# Antibody Fv design against a bacterial BolA family regulator

An arginine, long and positively charged, stands where a loop gives way to a helix in the target, a bacterial transcriptional regulator of the BolA protein family. The binder was an antibody Fv. All structures were predicted, and effects on binding were computed from those models rather than measured.

Target sequence: MAMTIEEIEQFIITAVPDAKIEVTDMGGDGEHYSAVVTAASFKGLSRLAQHRLVYDAFGGRMGEELHALKLTTRIAE

Starting design: VH: QVQLQESGPGLVKPSETLSLTCAVSGHSISSGEYYGWIRQPPGRGLEWIGSIDVEGYAYTNPSLKSRATISVDTSKNQFSLKLNSVTAADTAVYYCARTADLYGGWGYWGQGTLVTVSS VL: DIQLTQSPSFLSASVGDRVTIICRASQGIYKFLAWYQQKPGKAPKLLIYAADKLQSGVPSRFSGSGSGTEFTLTISSLQPEDFATYYCQQGLRIPLTFGQGTKVEIK

Structure prediction before any mutation:
Amino acid sequence: MAMTIEEIEQFIITAVPDAKIEVTDMGGDGEHYSAVVTAASFKGLSRLAQHRLVYDAFGGRMGEELHALKLTTRIAE
Amino acid sequence: QVQLQESGPGLVKPSETLSLTCAVSGHSISSGEYYGWIRQPPGRGLEWIGSIDVEGYAYTNPSLKSRATISVDTSKNQFSLKLNSVTAADTAVYYCARTADLYGGWGYWGQGTLVTVSS
Amino acid sequence: DIQLTQSPSFLSASVGDRVTIICRASQGIYKFLAWYQQKPGKAPKLLIYAADKLQSGVPSRFSGSGSGTEFTLTISSLQPEDFATYYCQQGLRIPLTFGQGTKVEIK
């Protein structure tokens, strides 16, 4: 449950290998994070599909805990 | 409880701009939500015009990209469509909608407003 | 663009019938598929999202299945209020697209 920033980055890069990732601990509590994920592979995908691909990186670990990771996705040039 | 309501002129002259606003009630527009415009010519199928999130990132249908602009105003709890240079082909019922899930299903719809493009 | 083709385009059925509608995508869309019901003069109503998940408030006689390129909407026992036009929609790639619709009429 208490993932580190490095663990979060590792899960995302495994699922989206071309991603540039910025993770912030929103409350300093080690449990609520914000991530900005930028990838060229998002090109042509709907915003919601981009989000789904990132959240799927965590499997069931965060499926019921979407509140623990606030996500912004961007298309890289 | 979430309700969406389209508003705007029902008649627009060719070459002018179609402008519509969707008022959201029962819920404040917030992060993680996606809103969109879908239209349906009379007796025809559904066409996605575009979508926008609360941060203002918009996607529009490439066939309409140069003519369609979608914007959001969180202080008024509204989002809007402008479609430039309209022709008779743009005559349709225009719906605003909000997604229900991360798979892109439109779970909440306005009642629709007919916009006729005619001289 | 991802084209969605529905089969059949028109269907005549009786109350109590089991109705099956197929949506085929021109390329794989995983489970980014929704089903809608639309009655004349009304907005579409979401029935199924994520290919097989029932939207809140939708009767359990509606179900969805499929993934990838072929998807099915099933009405296990058709009711009088189910005579409508049904659309599928993909949410994976821009532009988002709808099937051409399937009109279910009373026999």

Binder residues carry H: for the heavy chain or L: for the light chain, and unprefixed residues belong to the target. Numbering runs sequentially along each chain and follows no antibody scheme.

## 1. H:Y34D

The first replacement put aspartate at H:Tyr34 in CDR-H1. The starting design could not be placed reliably on the target, so the tyrosine's contacts were unknown. Our model suggested that H:Y34D greatly enhanced recognition of the target, and this mutant became the parent sequence. H:Asp34 lay against Arg47 and formed a salt bridge with it, probably supplying an anchor that a neutral ring could not.

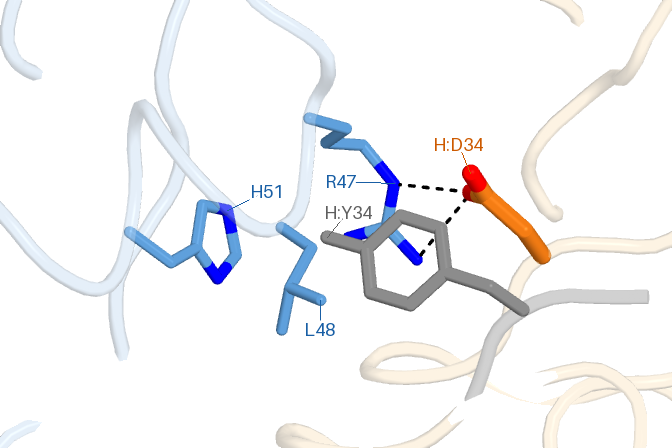
H:Y34D beside Arg47, Leu48 and His51, with the old side chain in gray, the new one in orange and target residues in blue. Each close-up shows one of several predicted models, with close polar atoms joined by dashes; a bond that most other predictions lack is treated as absent in the text.

## 2. H:G32M, H:Y57M and L:L96Q

H:Gly32 had grazed Arg47, H:Tyr57 in CDR-H2 had rested on Arg74, and L:Leu96 in CDR-L3 had brushed Ser46. The replacements left the Fv a much weaker predicted binder and were discarded. H:Met32 only skimmed Arg47 and Leu48, while the other new side chains found no steady partner. Despite new contacts elsewhere, H:Tyr59 left Ile75 and L:Phe32 left Leu48, so lost aromatic packing may have been the cost.

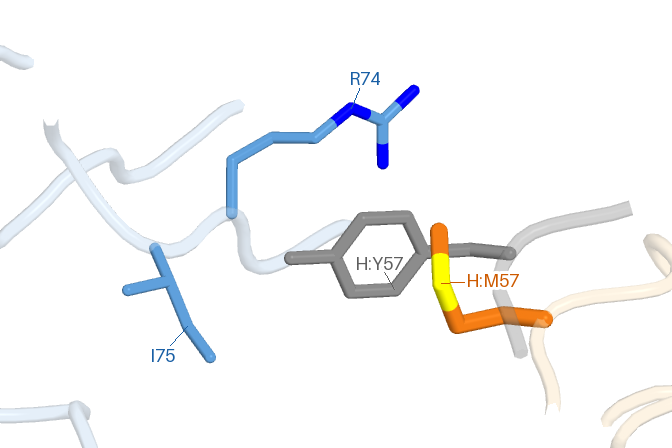
H:Y57M with target residues Arg74 and Ile75.

## 3. H:E33R and H:D34S

Both CDR-H1 acids had engaged Arg47, H:Glu33 through a backbone hydrogen bond and H:Asp34 through its salt bridge. When the two replacements were modeled, the complex was strongly destabilized, and the parent sequence stayed. H:Arg33 made no lasting contact, and H:Ser34 hardly reached Arg47. Removing two negative charges and adding a positive one likely made the loop a poor host for an arginine.

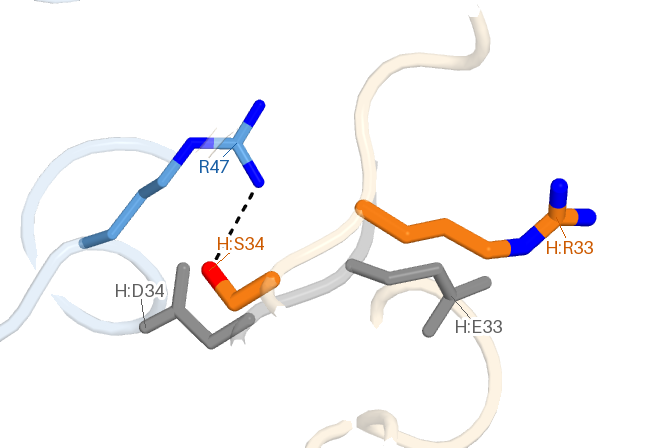
H:D34S and H:E33R with the target's Arg47.

## 4. H:Y59E and L:K31N

H:Tyr59 in CDR-H2 had hydrogen-bonded to Gln50 and leaned on Ile75, while L:Lys31 in CDR-L1 had no regular partner. According to the prediction, the pair made the binder better at holding the target, and both were carried forward. H:Glu59 lay against Ser46 and Arg47, making a salt bridge to the arginine and a hydrogen bond to its backbone. L:Asn31 hydrogen-bonded to Arg52. Both changes made the binder less positive near a target arginine, so either could have helped.

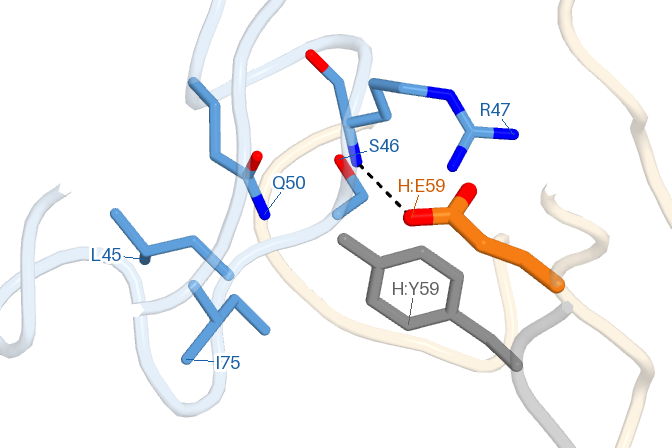
H:Y59E with Leu45, Ser46, Arg47, Gln50 and Ile75 of the target.

## 5. H:E55D, H:G105S and L:Y30L

H:Glu55 had made glancing contact with Arg74, as had H:Gly105 in CDR-H3 with Leu48, and L:Tyr30 had no stable contact. The computed verdict was a gain, and the triple mutant became the parent sequence. Of the new residues, only L:Leu30 touched the target, lightly, at Leu53. The pose shifted, however: H:Asp34 and H:Leu102 settled against Leu48, H:Tyr57 met Arg47, and H:Asp53 gave up a salt bridge to Arg74. The benefit probably came from this reseating and could not be assigned to one replacement.

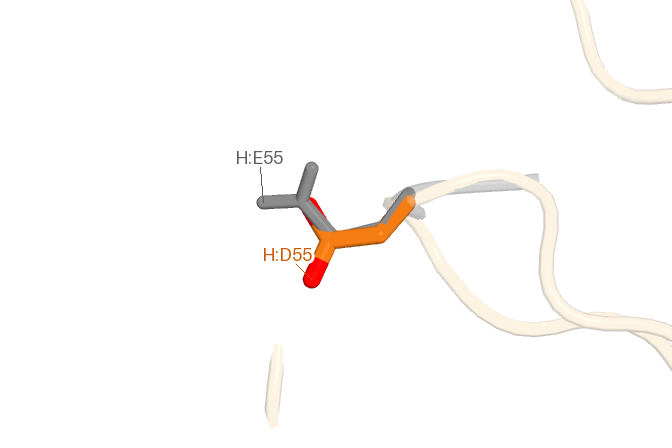
H:E55D, with the old binder laid onto the new pose and no target residue near enough to draw.

## 6. H:G104I

H:Gly104 in CDR-H3 had only brushed Leu48. Our model suggested that isoleucine here severely hindered recognition, and it was not kept. H:Ile104 grazed Arg52 in a shifted pose, where H:Asp34 and H:Leu102 no longer covered Leu48 and H:Tyr57 had left Arg47. The loop may have needed glycine's small size or backbone freedom to sit properly.

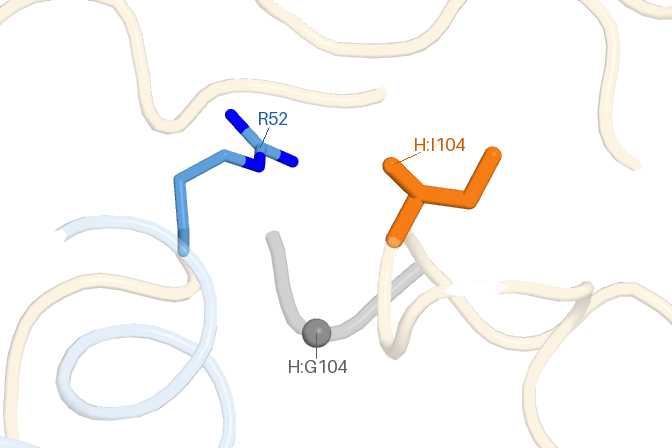
H:G104I near Arg52, with the old binder laid onto the new pose.

## 7. H:D53G, H:Y103N and L:L92V

H:Asp53 had been salt-bridged to Arg47, and H:Tyr103 had lain along Arg52. L:Leu92 had rested on Leu45 and shared a main-chain hydrogen bond with Ser46. The replacements left a far weaker binder in the prediction and were dropped. H:Gly53 lost contact, H:Asn103 scarcely met Arg52, and L:Val92 kept only the main-chain bond. As the pose moved, H:Leu102 came off Leu48, His51 and Arg52. A new salt bridge from H:Asp55 to Arg47 apparently could not offset three smaller side chains.

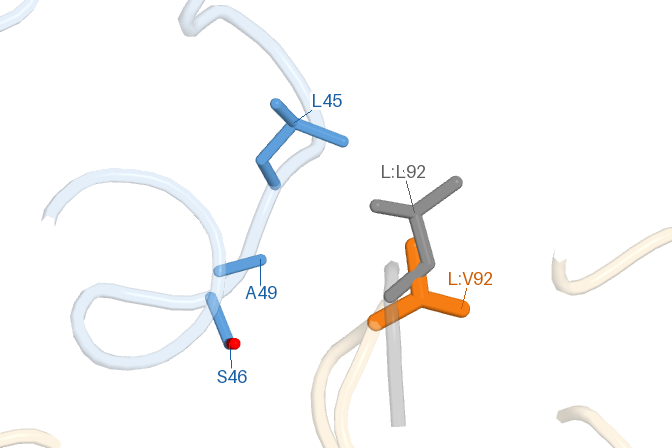
L:L92V with Leu45, Ser46 and Ala49 of the target.

## 8. H:G104I and L:R93T

H:Gly104 sat at the edge of Leu48, while L:Arg93 had stretched over Gly44 and Leu45 and hydrogen-bonded to the Lys43 backbone. With both replacements modeled, the complex was greatly destabilized, so the parent sequence was retained. L:Thr93 only skimmed the target loop. H:Ile104 now pressed against Leu48 and Ala49, but H:Leu102 lost Leu48, His51 and Arg52. Isoleucine again seemed to unseat its neighbor, and since it had been costly alone, the threonine's share was unclear.

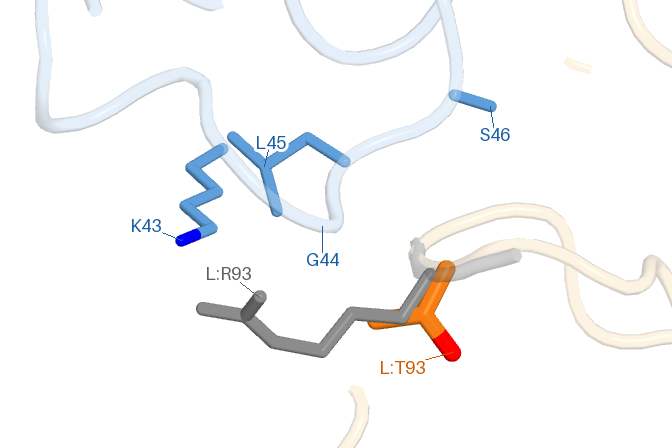
L:R93T with the target loop from Lys43 to Ser46.

## 9. H:E59V and H:L102I

H:Glu59 had hydrogen-bonded to the Arg47 backbone, and H:Leu102 had nestled among Leu48, His51, Arg52 and Tyr55. The mutant was predicted to be much worse at holding the target and was set aside. H:Val59 made no steady contact, and H:Ile102 retained only Arg52. Valine has no side-chain hydrogen-bonding group, and isoleucine's branch near the backbone may have fitted the helix face poorly.

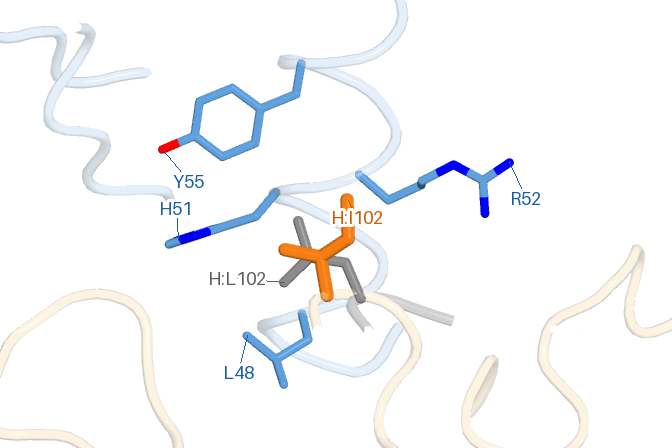
H:L102I with Leu48, His51, Arg52 and Tyr55 of the target.

## 10. H:D34E and L:L92F

H:Asp34 had paired with Arg47 and touched Leu48, while L:Leu92 had contacted Leu45 and the Ser46 backbone. The computed verdict was roughly neutral, and the parent sequence stood. H:Glu34 kept Leu48 but not the salt bridge. L:Phe92 kept both of leucine's contacts and added Ala49, which may have balanced that loss and some thinner packing elsewhere.

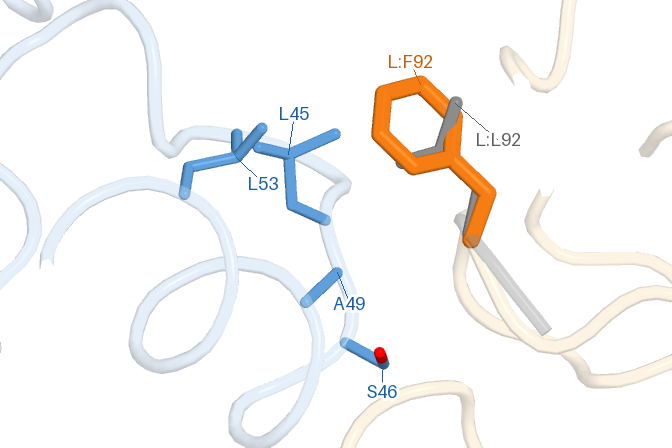
L:L92F with Leu45, Ser46, Ala49 and Leu53 of the target.

## 11. H:E59L, L:L92Q and L:I94P

H:Glu59 had bonded to the Arg47 backbone, and L:Leu92 had held Leu45 and Ser46. L:Ile94 had rested on Ser46 and made a main-chain hydrogen bond with Gly44. Our model suggested that the replacements sharply hindered recognition, and none was kept. L:Gln92 preserved leucine's contacts, but H:Leu59 had no partner. L:Pro94, which lacks an amide hydrogen, stayed on Ser46 without the Gly44 bond, and L:Arg93 lost its bond to Lys43. These missing links to the target backbone were a plausible cause.

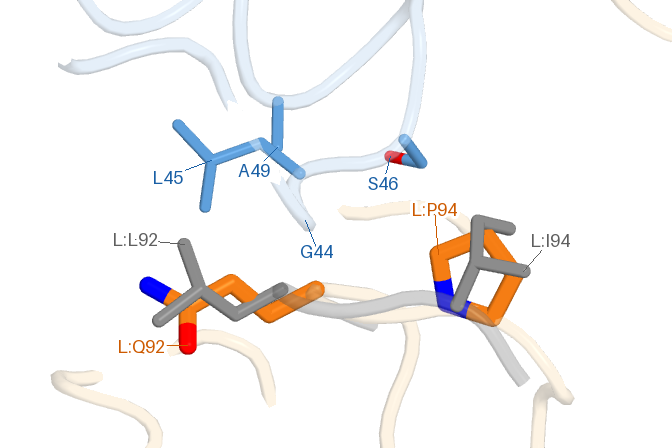
L:L92Q and L:I94P with Gly44, Leu45, Ser46 and Ala49 of the target.

## 12. L:I94E

L:Ile94, with its Gly44 bond and Ser46 contact, was next replaced alone. Glutamate left the Fv a weaker predicted binder and was not adopted. L:Glu94 kept both contacts, but H:Glu59 lost its hydrogen bond to the Arg47 backbone. Repulsion between the two acids was one possible explanation.

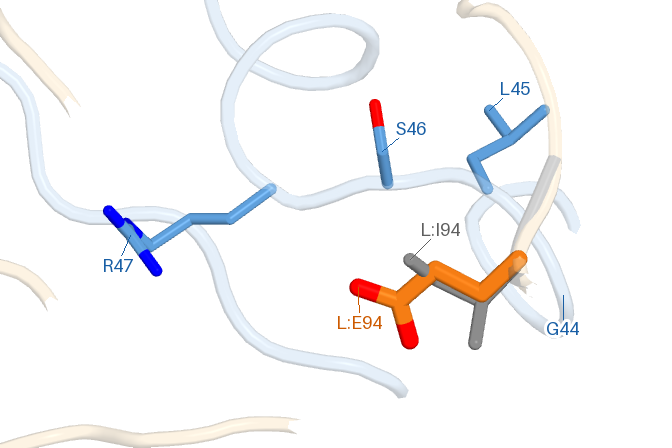
L:I94E with Gly44, Leu45, Ser46 and Arg47 of the target.

## 13. H:D34E, H:A100Y and H:D101S

H:Asp34 had engaged Arg47 and Leu48. In CDR-H3, H:Ala100 had no consistent contact and H:Asp101 had grazed Leu48. When this mutant was modeled, the complex was destabilized, and the parent sequence remained. H:Glu34 again lacked the salt bridge, H:Asp53 lay less closely against Arg47, and neither new CDR-H3 residue held the target. The looser grip on Arg47 may have gone uncompensated this time.

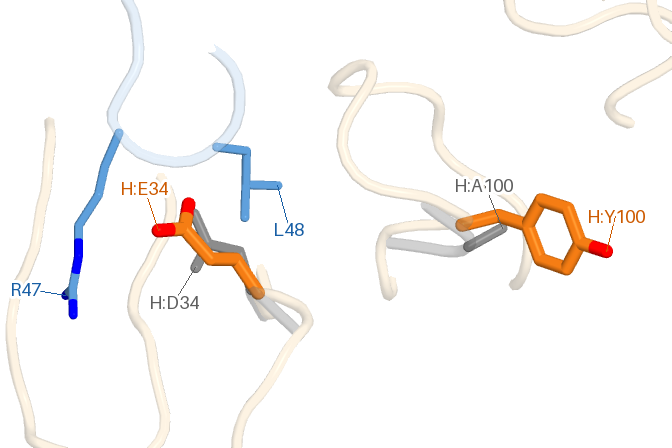
H:D34E and H:A100Y with the target's Arg47 and Leu48.

## 14. H:D34E and H:Y57D

Both old residues had met Arg47, H:Asp34 by a salt bridge and H:Tyr57 by packing. According to the prediction, the binder was about as good at holding the target as before, so neither replacement was taken up. Here H:Glu34 kept both the salt bridge and the Leu48 contact. H:Asp57 made a backbone hydrogen bond to Arg47, and H:Glu59 closed in on Ser46 and Arg47. Glutamate thus seemed able to stand in at H:34, though inconsistently.

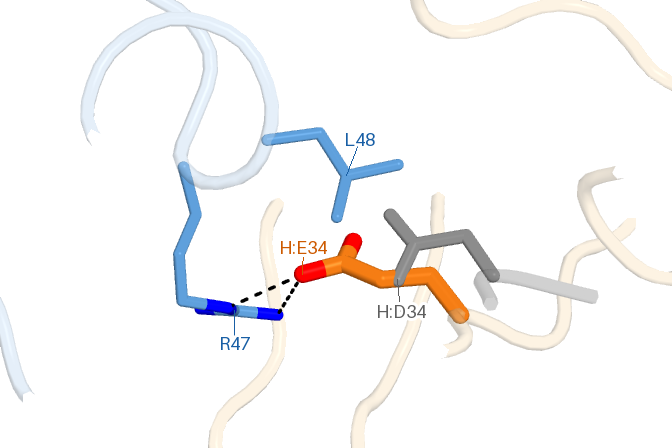
H:D34E with the target's Arg47 and Leu48.

## 15. L:F32W

L:Phe32 in CDR-L1 had lain across Ala49, Arg52 and Leu53. The computed verdict on tryptophan was a large loss, and phenylalanine stayed. L:Trp32 kept Ala49 and Arg52 but traded Leu53 for Leu48, while H:Leu102 lost Leu48, His51 and Arg52. The larger ring probably crowded the leucine off the helix.

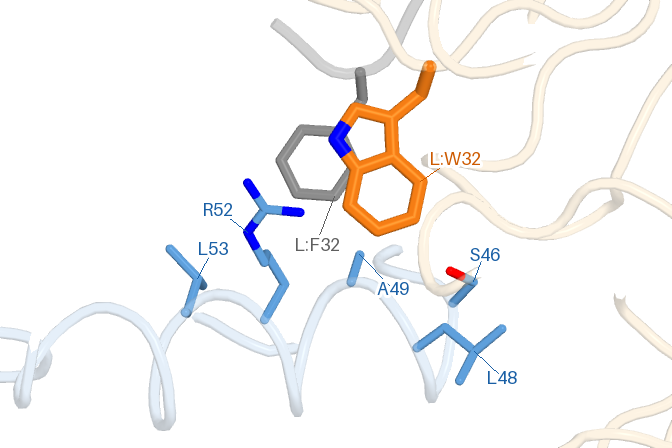
L:F32W with Ser46, Leu48, Ala49, Arg52 and Leu53 of the target.

## 16. H:Y57D

H:Tyr57 had rested against Arg47. Our model suggested that aspartate alone had little effect on recognition, and the parent sequence was unchanged. H:Asp57 only brushed Arg47, while H:Glu59 gained contact with it. The ring appeared dispensable in this pose, and an extra acid brought no evident benefit.

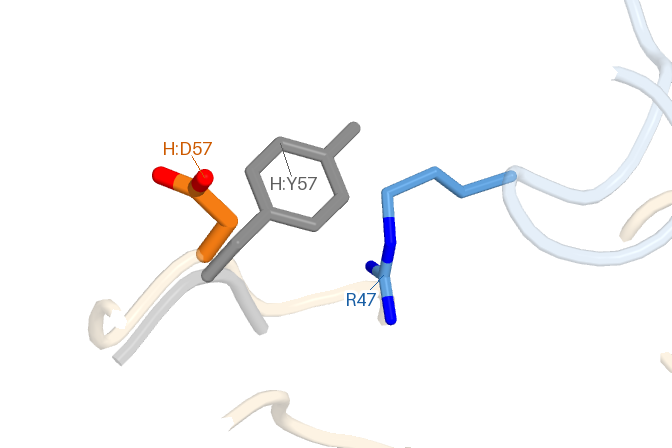
H:Y57D with the target's Arg47.

## The final design and what the target favored

The best design was mutant 5, which carried H:Y34D, H:E55D, H:Y59E, H:G105S, L:Y30L and L:K31N. Its predicted binding was far better than that of the start, and its interface was modeled with confidence.

Final design: VH: QVQLQESGPGLVKPSETLSLTCAVSGHSISSGEDYGWIRQPPGRGLEWIGSIDVDGYAETNPSLKSRATISVDTSKNQFSLKLNSVTAADTAVYYCARTADLYGSWGYWGQGTLVTVSS VL: DIQLTQSPSFLSASVGDRVTIICRASQGILNFLAWYQQKPGKAPKLLIYAADKLQSGVPSRFSGSGSGTEFTLTISSLQPEDFATYYCQQGLRIPLTFGQGTKVEIK

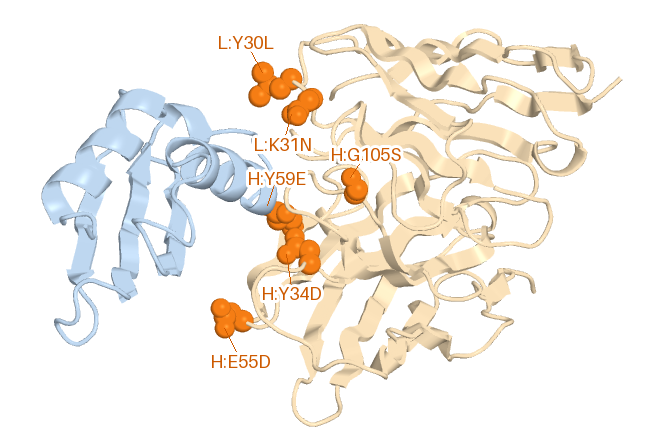
The final complex, with the target in pale blue, the binder in pale orange and side chains that differ from the start as orange spheres.

The predictions favored acids around Arg47: salt bridges from H:Asp34 and H:Asp53, and a hydrogen bond from H:Glu59 to its backbone. Mutants that lost one of these acids fared badly, although each also carried other replacements. H:57 accepted either tyrosine or aspartate.

On the helix, the models favored closely fitted packing, with H:Leu102 among Leu48, His51, Arg52 and Tyr55, H:Thr99 on Leu48, H:Tyr103 on Arg52 and L:Phe32 across Ala49, Arg52 and Leu53. Along the loop from Lys43 to Ser46, they favored hydrogen bonds from L:Gly91 through L:Ile94, largely involving backbone, with leucine or phenylalanine at L:92 and the long arginine at L:93.

The predictions argued against glutamate at L:94 and, less certainly, against proline there or a positive charge at H:33. Most clearly, they disfavored added bulk at H:104 or L:32, which pulled H:Leu102 away from Leu48.